Biochemist: The target is a NifU-family SUF system FeS assembly protein from Gemella: MSFSDLKDLYKQVILDHSKHPRNYGVIEDSYKLEMLNPSCGDKITVSMCIENNIITDIKFIGTGCSISLASASMLTEELKGLSVEKANEKIKDFLNMIMGTEYDADNLEDSISLENISKLPARVKCATLAWKITEKILEENKNS

The starting nanobody, numbered sequentially along its chain: EVQLVESGGGLVQAGGSLRLSCVASGIDISNDELAWYRQPPGNERDWVATIGDDSTDYADSVKGRFTVSRDNAKNTLYLQMNSLEPEDTATYYCWDFFYNIWGQGTLVTVSS

Backbone model:
Amino acid sequence: MSFSDLKDLYKQVILDHSKHPRNYGVIEDSYKLEMLNPSCGDKITVSMCIENNIITDIKFIGTGCSISLASASMLTEELKGLSVEKANEKIKDFLNMIMGTEYDADNLEDSISLENISKLPARVKCATLAWKITEKILEENKNS
Amino acid sequence: EVQLVESGGGLVQAGGSLRLSCVASGIDISNDELAWYRQPPGNERDWVATIGDDSTDYADSVKGRFTVSRDNAKNTLYLQMNSLEPEDTATYYCWDFFYNIWGQGTLVTVSS
């Protein structure tokens, strides 16, 4: 696969996730949290079920730009079935990638397609919204 | 092959205006996330403006003076620069988020 083919693939992955979001919806009787990005009005709710320290189901619903929806869709696919510890490691690597700091690319799946967001200050909040929601859900559940 | 080529730079007096163009080839830039950057002499490359599907964003130093736009029919990104100041002197680059590619740049010099 050439360099140009890889970038075309990343573009298609992002557009596919934004147009065909995975795990779209709300889980009743679950850990859930909604946040708003005041800069562009993105609003995302993440909901998840955690059993025996494993994320057994995770969904999102909301409105927003293509980047925020794609990022949320990727999040739900990548975290489903992980332990809380593994999910936190993946979230940390994703957030580091977006901030332009050192991260383990092998820990990221489709979400690696967002790597260039670090060069787009205007899209950082869009790309991270769902991941920060999830980080907060997991932190609150860790203490309970 | 994907290329971005900037043009429209030149020498302009303070208070003047210029319009920069970035022509894309090998891709359709409709709905792409595109940005303008600038590199002042002896300094790092700084973000200037971004245009996405439904939004535009600007660095604080250029808000109200610069306007980013695109013409899908010509596959071209524009930067309209008004009320130019000497500190706007820089090489201006366009950048495509999906392909992570830069143009070769166009020099803007603003004289007092």
């Amino acid at each position: 696969m050439s360099f140009s083919d890889l970038k075309d693939l990343y573009k298609q992955v992002i557009l596919d996730h934004s147009k065909h979001p995975r795990n779209y919806g709300v889980i009743e009787d679950s850990y859930k949290l909604e946040m708003l990005n005041p800069s562009c009005g993105d609003k995302i709710t993440v909901s998840m079920c955690i059993e025996n320290n494993i994320i057994t189901d995770i969904k999102f619903i909301g409105t927003g730009c293509s980047i925020s929806l794609a990022s949320a869709s990727m999040l739900t696919e990548e975290l489903k079935g992980l332990s809380v510890e593994k999910a936190n490691e993946k979230i940390k690597d994703f957030l580091n990638m977006i901030m332009g700091t050192e991260y383990d690319a092998d820990n990221l799946e489709d979400s690696i397609s967002l790597e260039n967001i670090s060069k787009l200050p205007a899209r950082v909040k869009c790309a991270t919204l769902a991941w920060k929601i999830t980080e907060k859900i997991l932190e609150e559940n860790k203490n309970s | 092959e994907v290329q971005l080529v900037e043009s429209g730079g030149g020498l302009v007096q303070a208070g003047g205006s210029l319009r920069l163009s970035c022509v894309a080839s090998g891709i359709d830039i409709s709905n792409d996330e595109l940005a303008w950057y600038r590199q002042p002499p002896g300094n790092e490359r700084d973000w200037v403006a971004t245009i996405g599907d439904d939004s535009t964003d600007y660095a604080d130093s250029v808000k109200g003076r610069f306007t980013v736009s695109r013409d899908n029919a010509k596959n071209t990104l524009y930067l309209q620069m008004n009320s130019l100041e000497p500190e706007d002197t820089a090489t201006y680059y366009c950048w495509d988020f999906f392909y992570n590619i830069w143009g070769q740049g166009t020099l803007v010099t603003v004289s007092s």

Every structure and every gain, loss or tie discussed here is computed, not measured.

The first edit is S55Y, in the binder's CDR2. What happens?

Structural biologist: Ser55 hydrogen-bonds to the target's Arg123. Tyrosine is predicted to diminish binding, so serine stays. The complex cannot be modelled reliably; perhaps the rigid ring fits poorly.

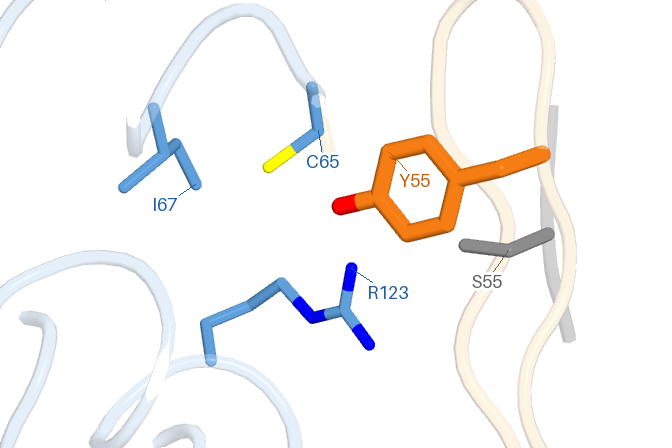
S55Y near target Cys65, Ile67 and Arg123, with the old side chain gray, the new one orange and target residues blue. Here and below, any dashes link polar atoms that lie close in one sampled model; the text follows the consensus of the predictions, so the two can differ.

Biochemist: And Y99N, in CDR3?

Structural biologist: Tyr99 lies against target Lys7 and Asp8, hydrogen-bonding to the latter. The edit is predicted to boost binding and is kept. Asparagine only grazes Lys7, and although binder Glu33 gains target Ile67, other contacts disappear, so the gain has no clear explanation.

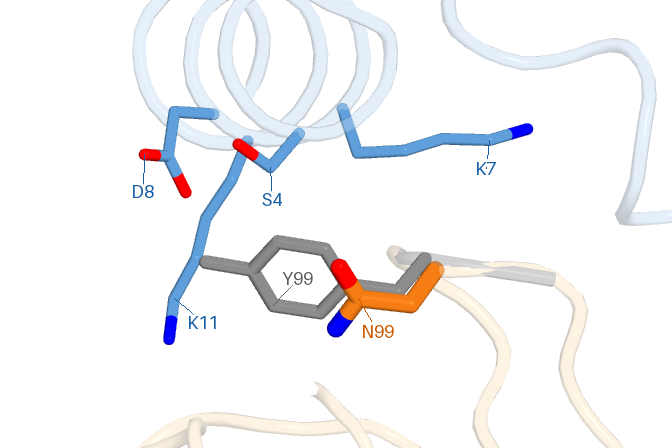
Y99N with target Lys7, Asp8 and Lys11.

Biochemist: What about D57Y, F98M, N99T and N100Q together?

Structural biologist: On the target, Asp57 meets Ala122 and pairs with Arg123, Phe98 covers Lys11 and Ile14, Asn99 brushes Lys7, and Asn100 touches Asn116. The set is predicted to diminish binding sharply and is dropped. No dependable structure emerges, and no single edit can be blamed.

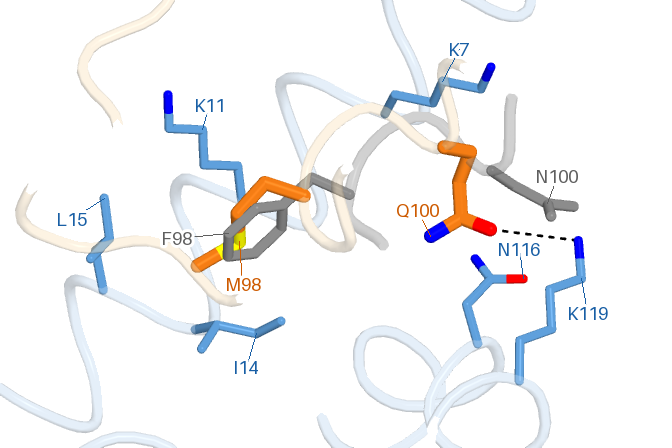
F98M and N100Q with target Lys11, Ile14, Asn116 and Lys119.

Biochemist: Next come N31D, T50N, F98Y and N99R.

Structural biologist: Asn31, in CDR1, has no lasting partner, and Thr50, in CDR2, skims target Leu120, Ala122 and Arg123; Phe98 and Asn99 sit as before. Together the edits are predicted to boost binding greatly, making this the best design so far. Asp31 stays unengaged, Asn50 settles against Leu120, and Tyr98 keeps Lys11 and Ile14. Arg99 lies along Lys7 and forms a salt bridge with Asp8, despite the like charge of Lys11 nearby. Binder Asp32 also pairs with Lys11. Charge matching plausibly helps, but the credit belongs to the group.

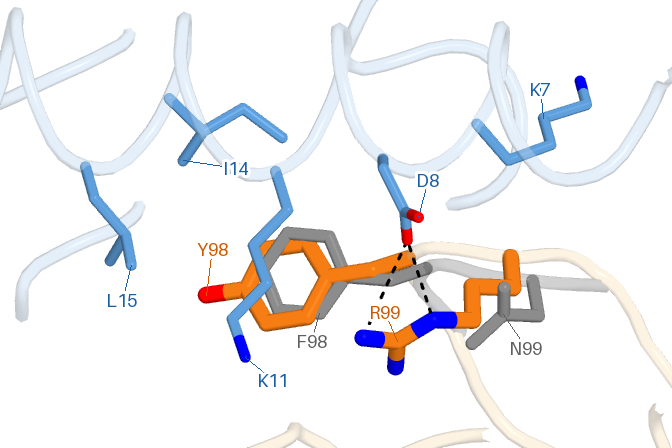
F98Y and N99R with target Lys7, Asp8, Lys11 and Ile14.

Biochemist: What does F97Y do in CDR3?

Structural biologist: Phe97 nestles among target Ile14, Asn116, Ile117 and Leu120. Adding one hydroxyl is predicted to diminish binding severely, so phenylalanine remains. Tyrosine loses Ile14, and this largely greasy pocket probably cannot satisfy a buried polar group.

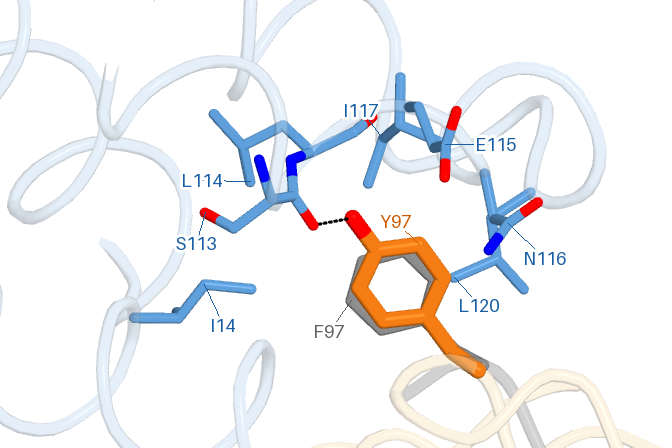
F97Y with target Ile14, Asn116, Ile117 and Leu120.

Biochemist: How about S55Q?

Structural biologist: Ser55 still hydrogen-bonds to target Arg123. Predicted binding is about unchanged, and serine stays. Glutamine rests against Cys40 and Arg123, apparently an even trade for that bond.

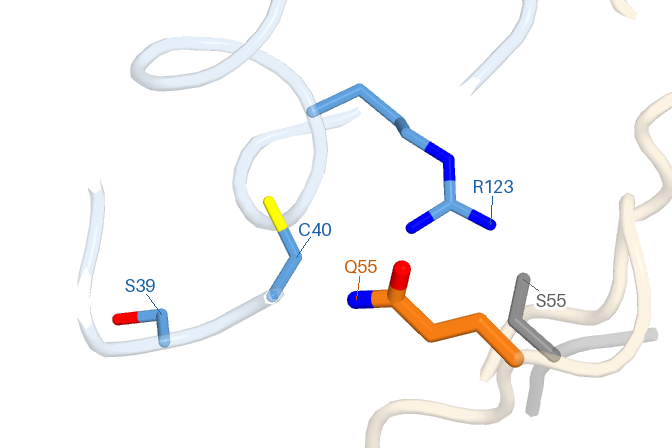
S55Q with target Ser39, Cys40 and Arg123.

Biochemist: And D28E, S30A, N50S and Y98G combined?

Structural biologist: In CDR1, Asp28 grazes target Lys11 and Ser30 has no regular partner. Asn50 contacts Leu120, and Tyr98 covers Lys11 and Ile14. The combination is predicted to diminish binding and is set aside. The CDR1 contacts hardly change, but Ser50 only skims Leu120 and Ala122, while Gly98 offers just a backbone hydrogen bond to Lys11. Lost packing is a likely cost.

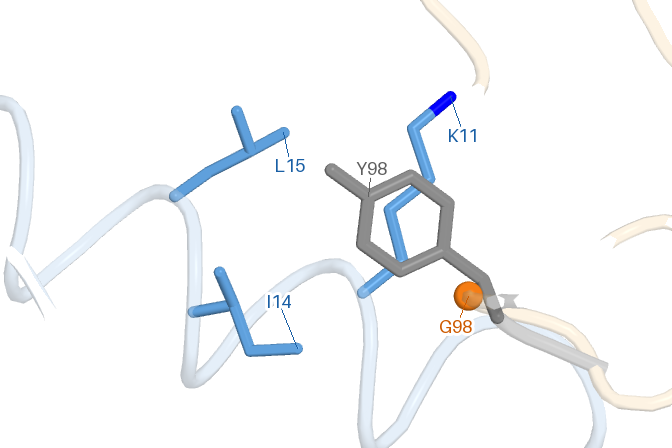
Y98G with target Lys11, Ile14 and Leu15.

Biochemist: Now E33D, D57E, R99N and N100D.

Structural biologist: Glu33, in CDR1, touches target Ile67; it and Asp57 both pair with Arg123. Arg99 pairs with Asp8, and Asn100 hydrogen-bonds to Asn116. These edits are predicted to diminish binding substantially, and none is kept. Asp33 loses Ile67, Glu57 loses Arg123, and Asn99 gives up the Asp8 bridge. A new bridge from Asp100 to Lys119 seemingly cannot compensate.

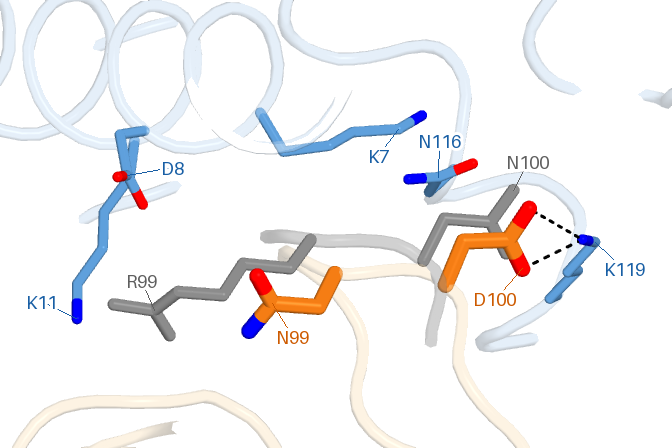
N100D and R99N with target Lys7, Asp8, Asn116 and Lys119.

Biochemist: What of S55R?

Structural biologist: It replaces serine's hydrogen bond to target Arg123. Arginine is predicted to boost binding and joins the best design so far. Despite the like charge, it lies against Arg123, reaches Cys40 and Cys65, and forms a salt bridge with Asp42. Binder Gly52 and Asp53 gain hydrogen bonds too. A long, flexible chain may engage this surface better than short serine or rigid tyrosine.

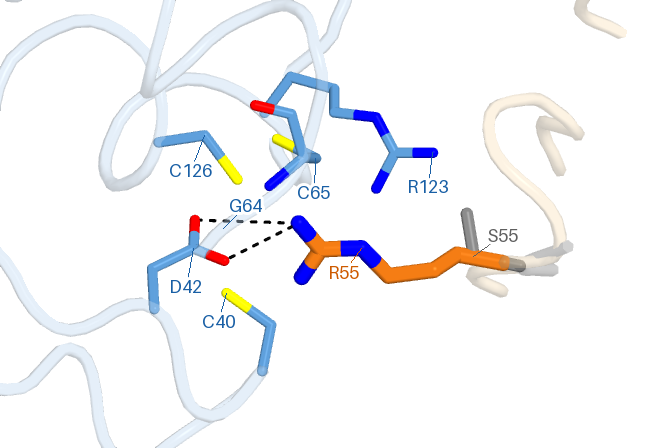
S55R with target Cys40, Asp42, Cys65 and Arg123.

Biochemist: And the reversion D31N?

Structural biologist: Asp31 only brushes target Lys11. Binding is predicted to hold about level, so aspartate stays. Asparagine finds no stable partner, suggesting this position contributes little. Binder Arg55 also loses Asp42 here, so that bridge may be dispensable.

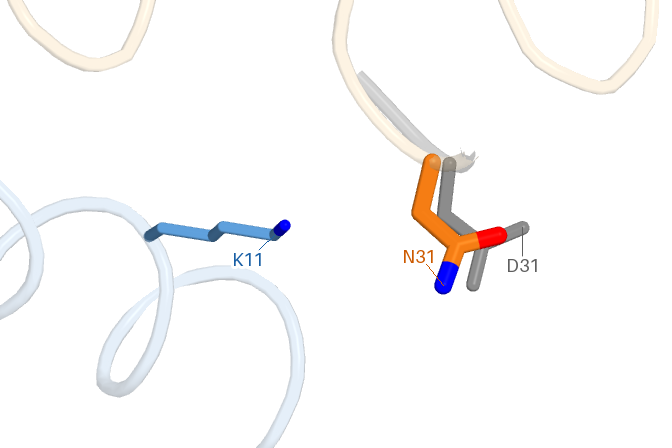
D31N with target Lys11.

Biochemist: What happens with E33I?

Structural biologist: Glu33 lies against target Arg123 in a salt bridge. The swap is predicted to boost binding and is carried forward. Isoleucine contacts target Ile67, while binder Asp53 takes up pairing with Arg123. The loop also rearranges around Arg55, which trades Cys40 and Asp42 for a hydrogen bond to the Ala122 backbone. The binder probably gains a hydrophobic contact while still balancing the target's charge.

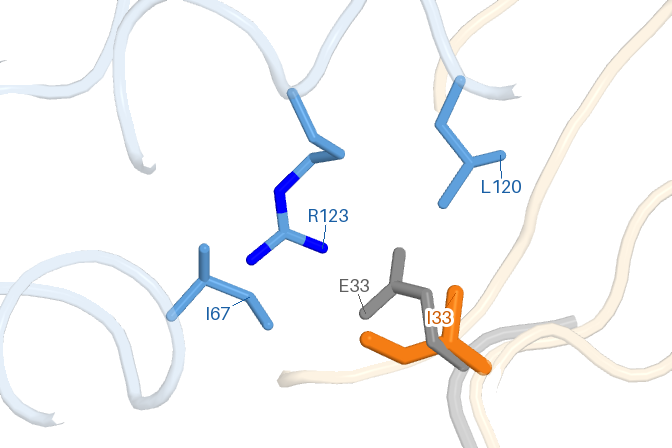
E33I with target Ile67, Leu120 and Arg123.

Biochemist: And D54G, in CDR2?

Structural biologist: Asp54 makes no consistent contact with the target. The edit is predicted to leave binding much the same and is not adopted. Glycine makes none either, which likely explains the tie.

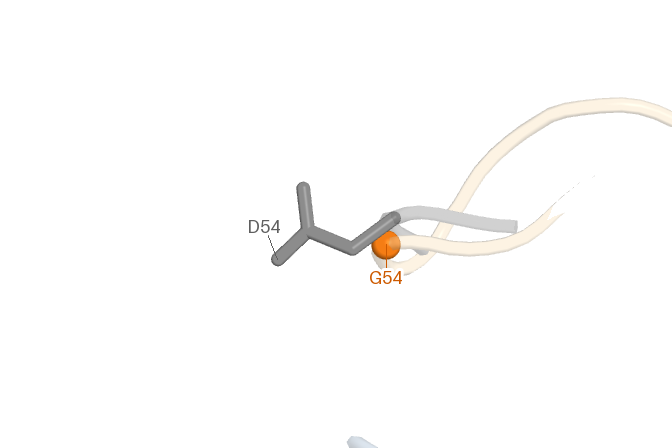
D54G, with no target residue close enough to draw.

Biochemist: How do I33M, R55T, Y98F and N100H fare together?

Structural biologist: On the target, Ile33 touches Ile67, Arg55 engages Ala122 and Arg123, Tyr98 covers Lys11 and Ile14, and Asn100 meets Asn116. The variant is predicted to diminish binding steeply and is discarded. Met33 and Phe98 keep those partners and His100 adds Lys119, but Thr55 scarcely reaches Arg123. Binder Asp32 also loses its bridge to Lys11. Shortening residue 55 may matter, though it is not isolated.

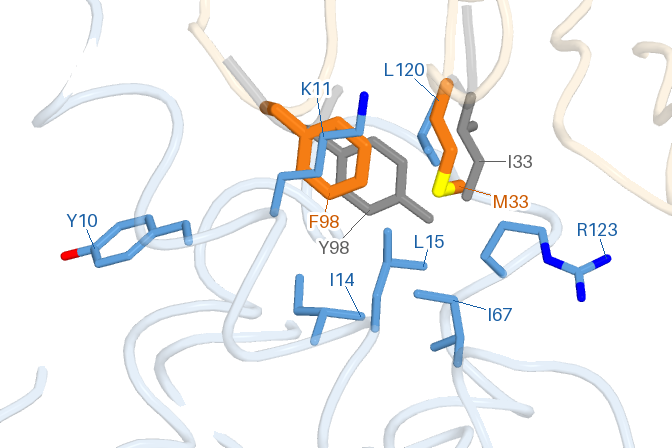
Y98F and I33M with target Lys11, Ile14, Ile67 and Leu120.

Biochemist: What about W95Q, in CDR3?

Structural biologist: Trp95 spreads across target Asn116, Lys119 and Leu120. Glutamine is predicted to diminish binding heavily, so tryptophan stays. Gln95 holds none of those contacts, and binder Phe97 loses Ile14. The broad ring probably both covers the target and supports its neighbours.

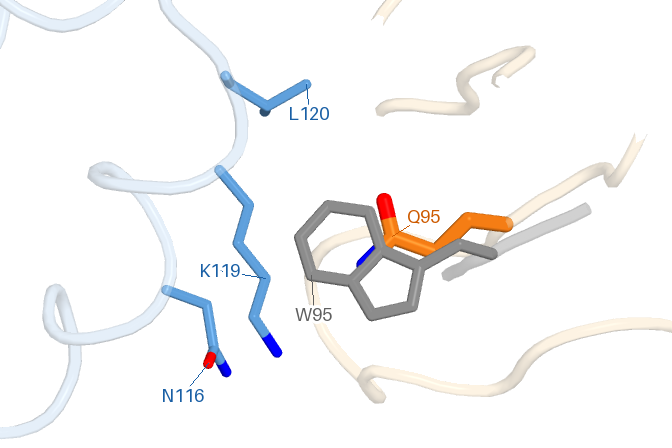
W95Q with target Asn116, Lys119 and Leu120.

Biochemist: And W95T?

Structural biologist: Starting from the same three tryptophan contacts, threonine too is predicted to diminish binding greatly and is dropped. It touches and hydrogen-bonds to target Lys119 but misses Asn116 and Leu120. One polar bond apparently cannot replace a large aromatic face.

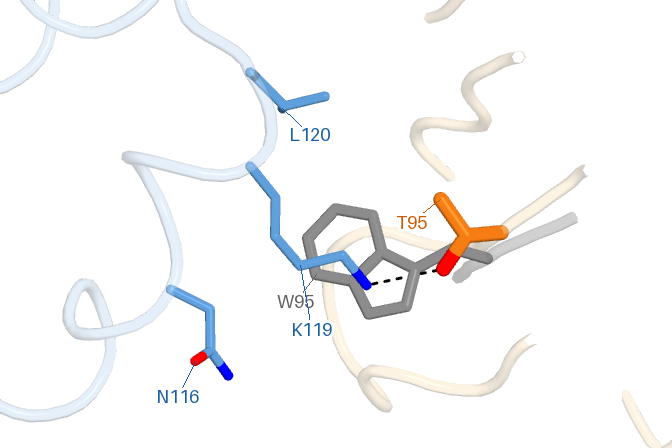
W95T with target Asn116, Lys119 and Leu120.

Biochemist: What does D53N do in CDR2?

Structural biologist: Asp53 hydrogen-bonds to target Ser66 and pairs with Arg123. Predicted binding is essentially unchanged, and aspartate remains. Asparagine disengages, but binder Asp54 picks up Cys65 and the Ser66 backbone, so the neighbour may be compensating.

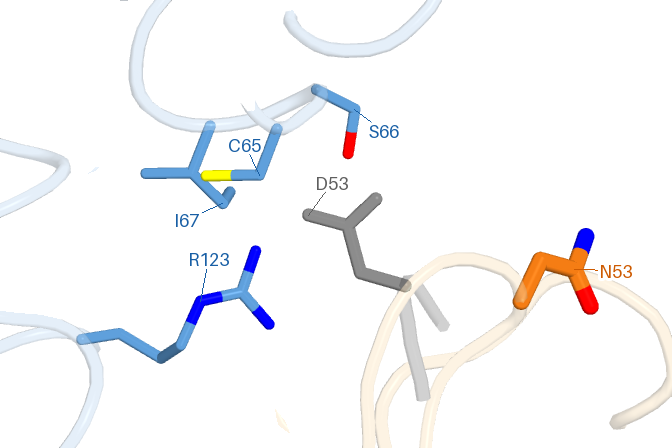
D53N with target Cys65, Ser66 and Arg123.

Biochemist: And Y98S?

Structural biologist: Tyr98 lies over target Lys11 and Ile14. Serine is predicted to diminish binding and is not kept. It retains Lys11 but loses Ile14, and binder Asp32 loses its salt bridge. A ring probably spans these two side chains better than a small residue can.

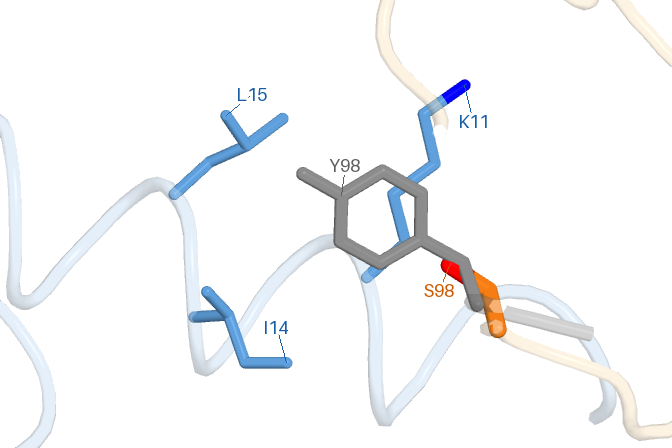
Y98S with target Lys11, Ile14 and Leu15.

Biochemist: What about D32L, G52P, D57F and Y98Q together?

Structural biologist: Asp32 pairs with target Lys11, Gly52 grazes Arg123, Asp57 touches Ala122, and Tyr98 covers Lys11 and Ile14. The set is predicted to diminish binding drastically and is rejected. No trustworthy arrangement emerges. Removing two acids facing a basic surface, stiffening CDR2 and losing the ring could each contribute.

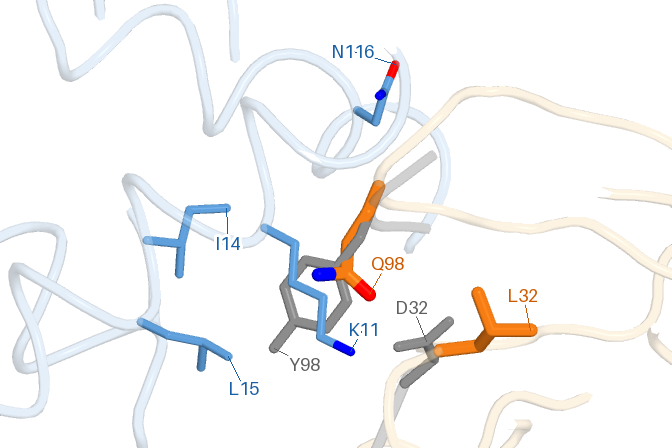
Y98Q and D32L, overlaid on the earlier design's pose, with target Lys11, Ile14, Leu15 and Asn116.

Biochemist: Which design comes out best overall?

Structural biologist: The one carrying N31D, E33I, T50N, S55R, F98Y and Y99R. It is predicted to bind far better than the start, with a confidently modelled interface: EVQLVESGGGLVQAGGSLRLSCVASGIDISDDILAWYRQPPGNERDWVANIGDDRTDYADSVKGRFTVSRDNAKNTLYLQMNSLEPEDTATYYCWDFYRNIWGQGTLVTVSS

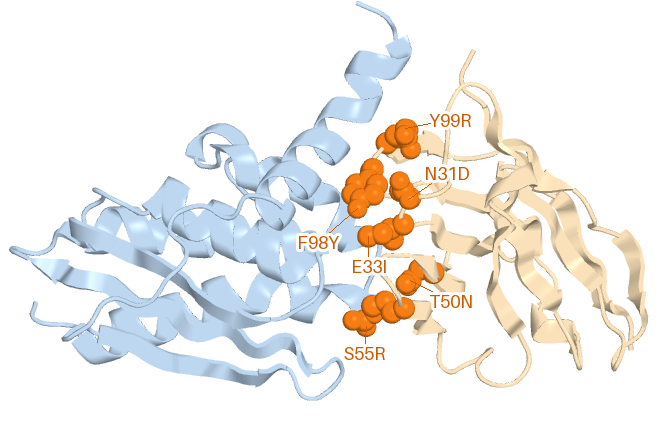
The whole final complex, target pale blue and binder pale orange, with side chains that differ from the start as orange spheres.

Biochemist: So what does this target want from a binder?

Structural biologist: The predictions favor an aromatic CDR3 core: Trp95 across target Asn116, Lys119 and Leu120, Phe97 in the pocket lined by Ile14, Ile117 and Leu120, and a ring at 98 over Lys11 and Ile14. They also favor hydrophobic Ile33 against target Ile67, and long Arg55 beside target Ala122 and Arg123.

Around these, binder Asp32 and Arg99 match the charges of target Lys11 and Asp8, and Asn50 meets Leu120, though their individual worth is not isolated. Framework Tyr37, Trp47 and Trp102 contact target Lys119, Pro121 and Ala122 but are never varied. Binder positions 31, 53 and 54 tolerate the swaps tried.

The predictions argue against smaller polar residues at 95, a hydroxyl on the ring at 97, a small side chain at 98 and tyrosine at 55.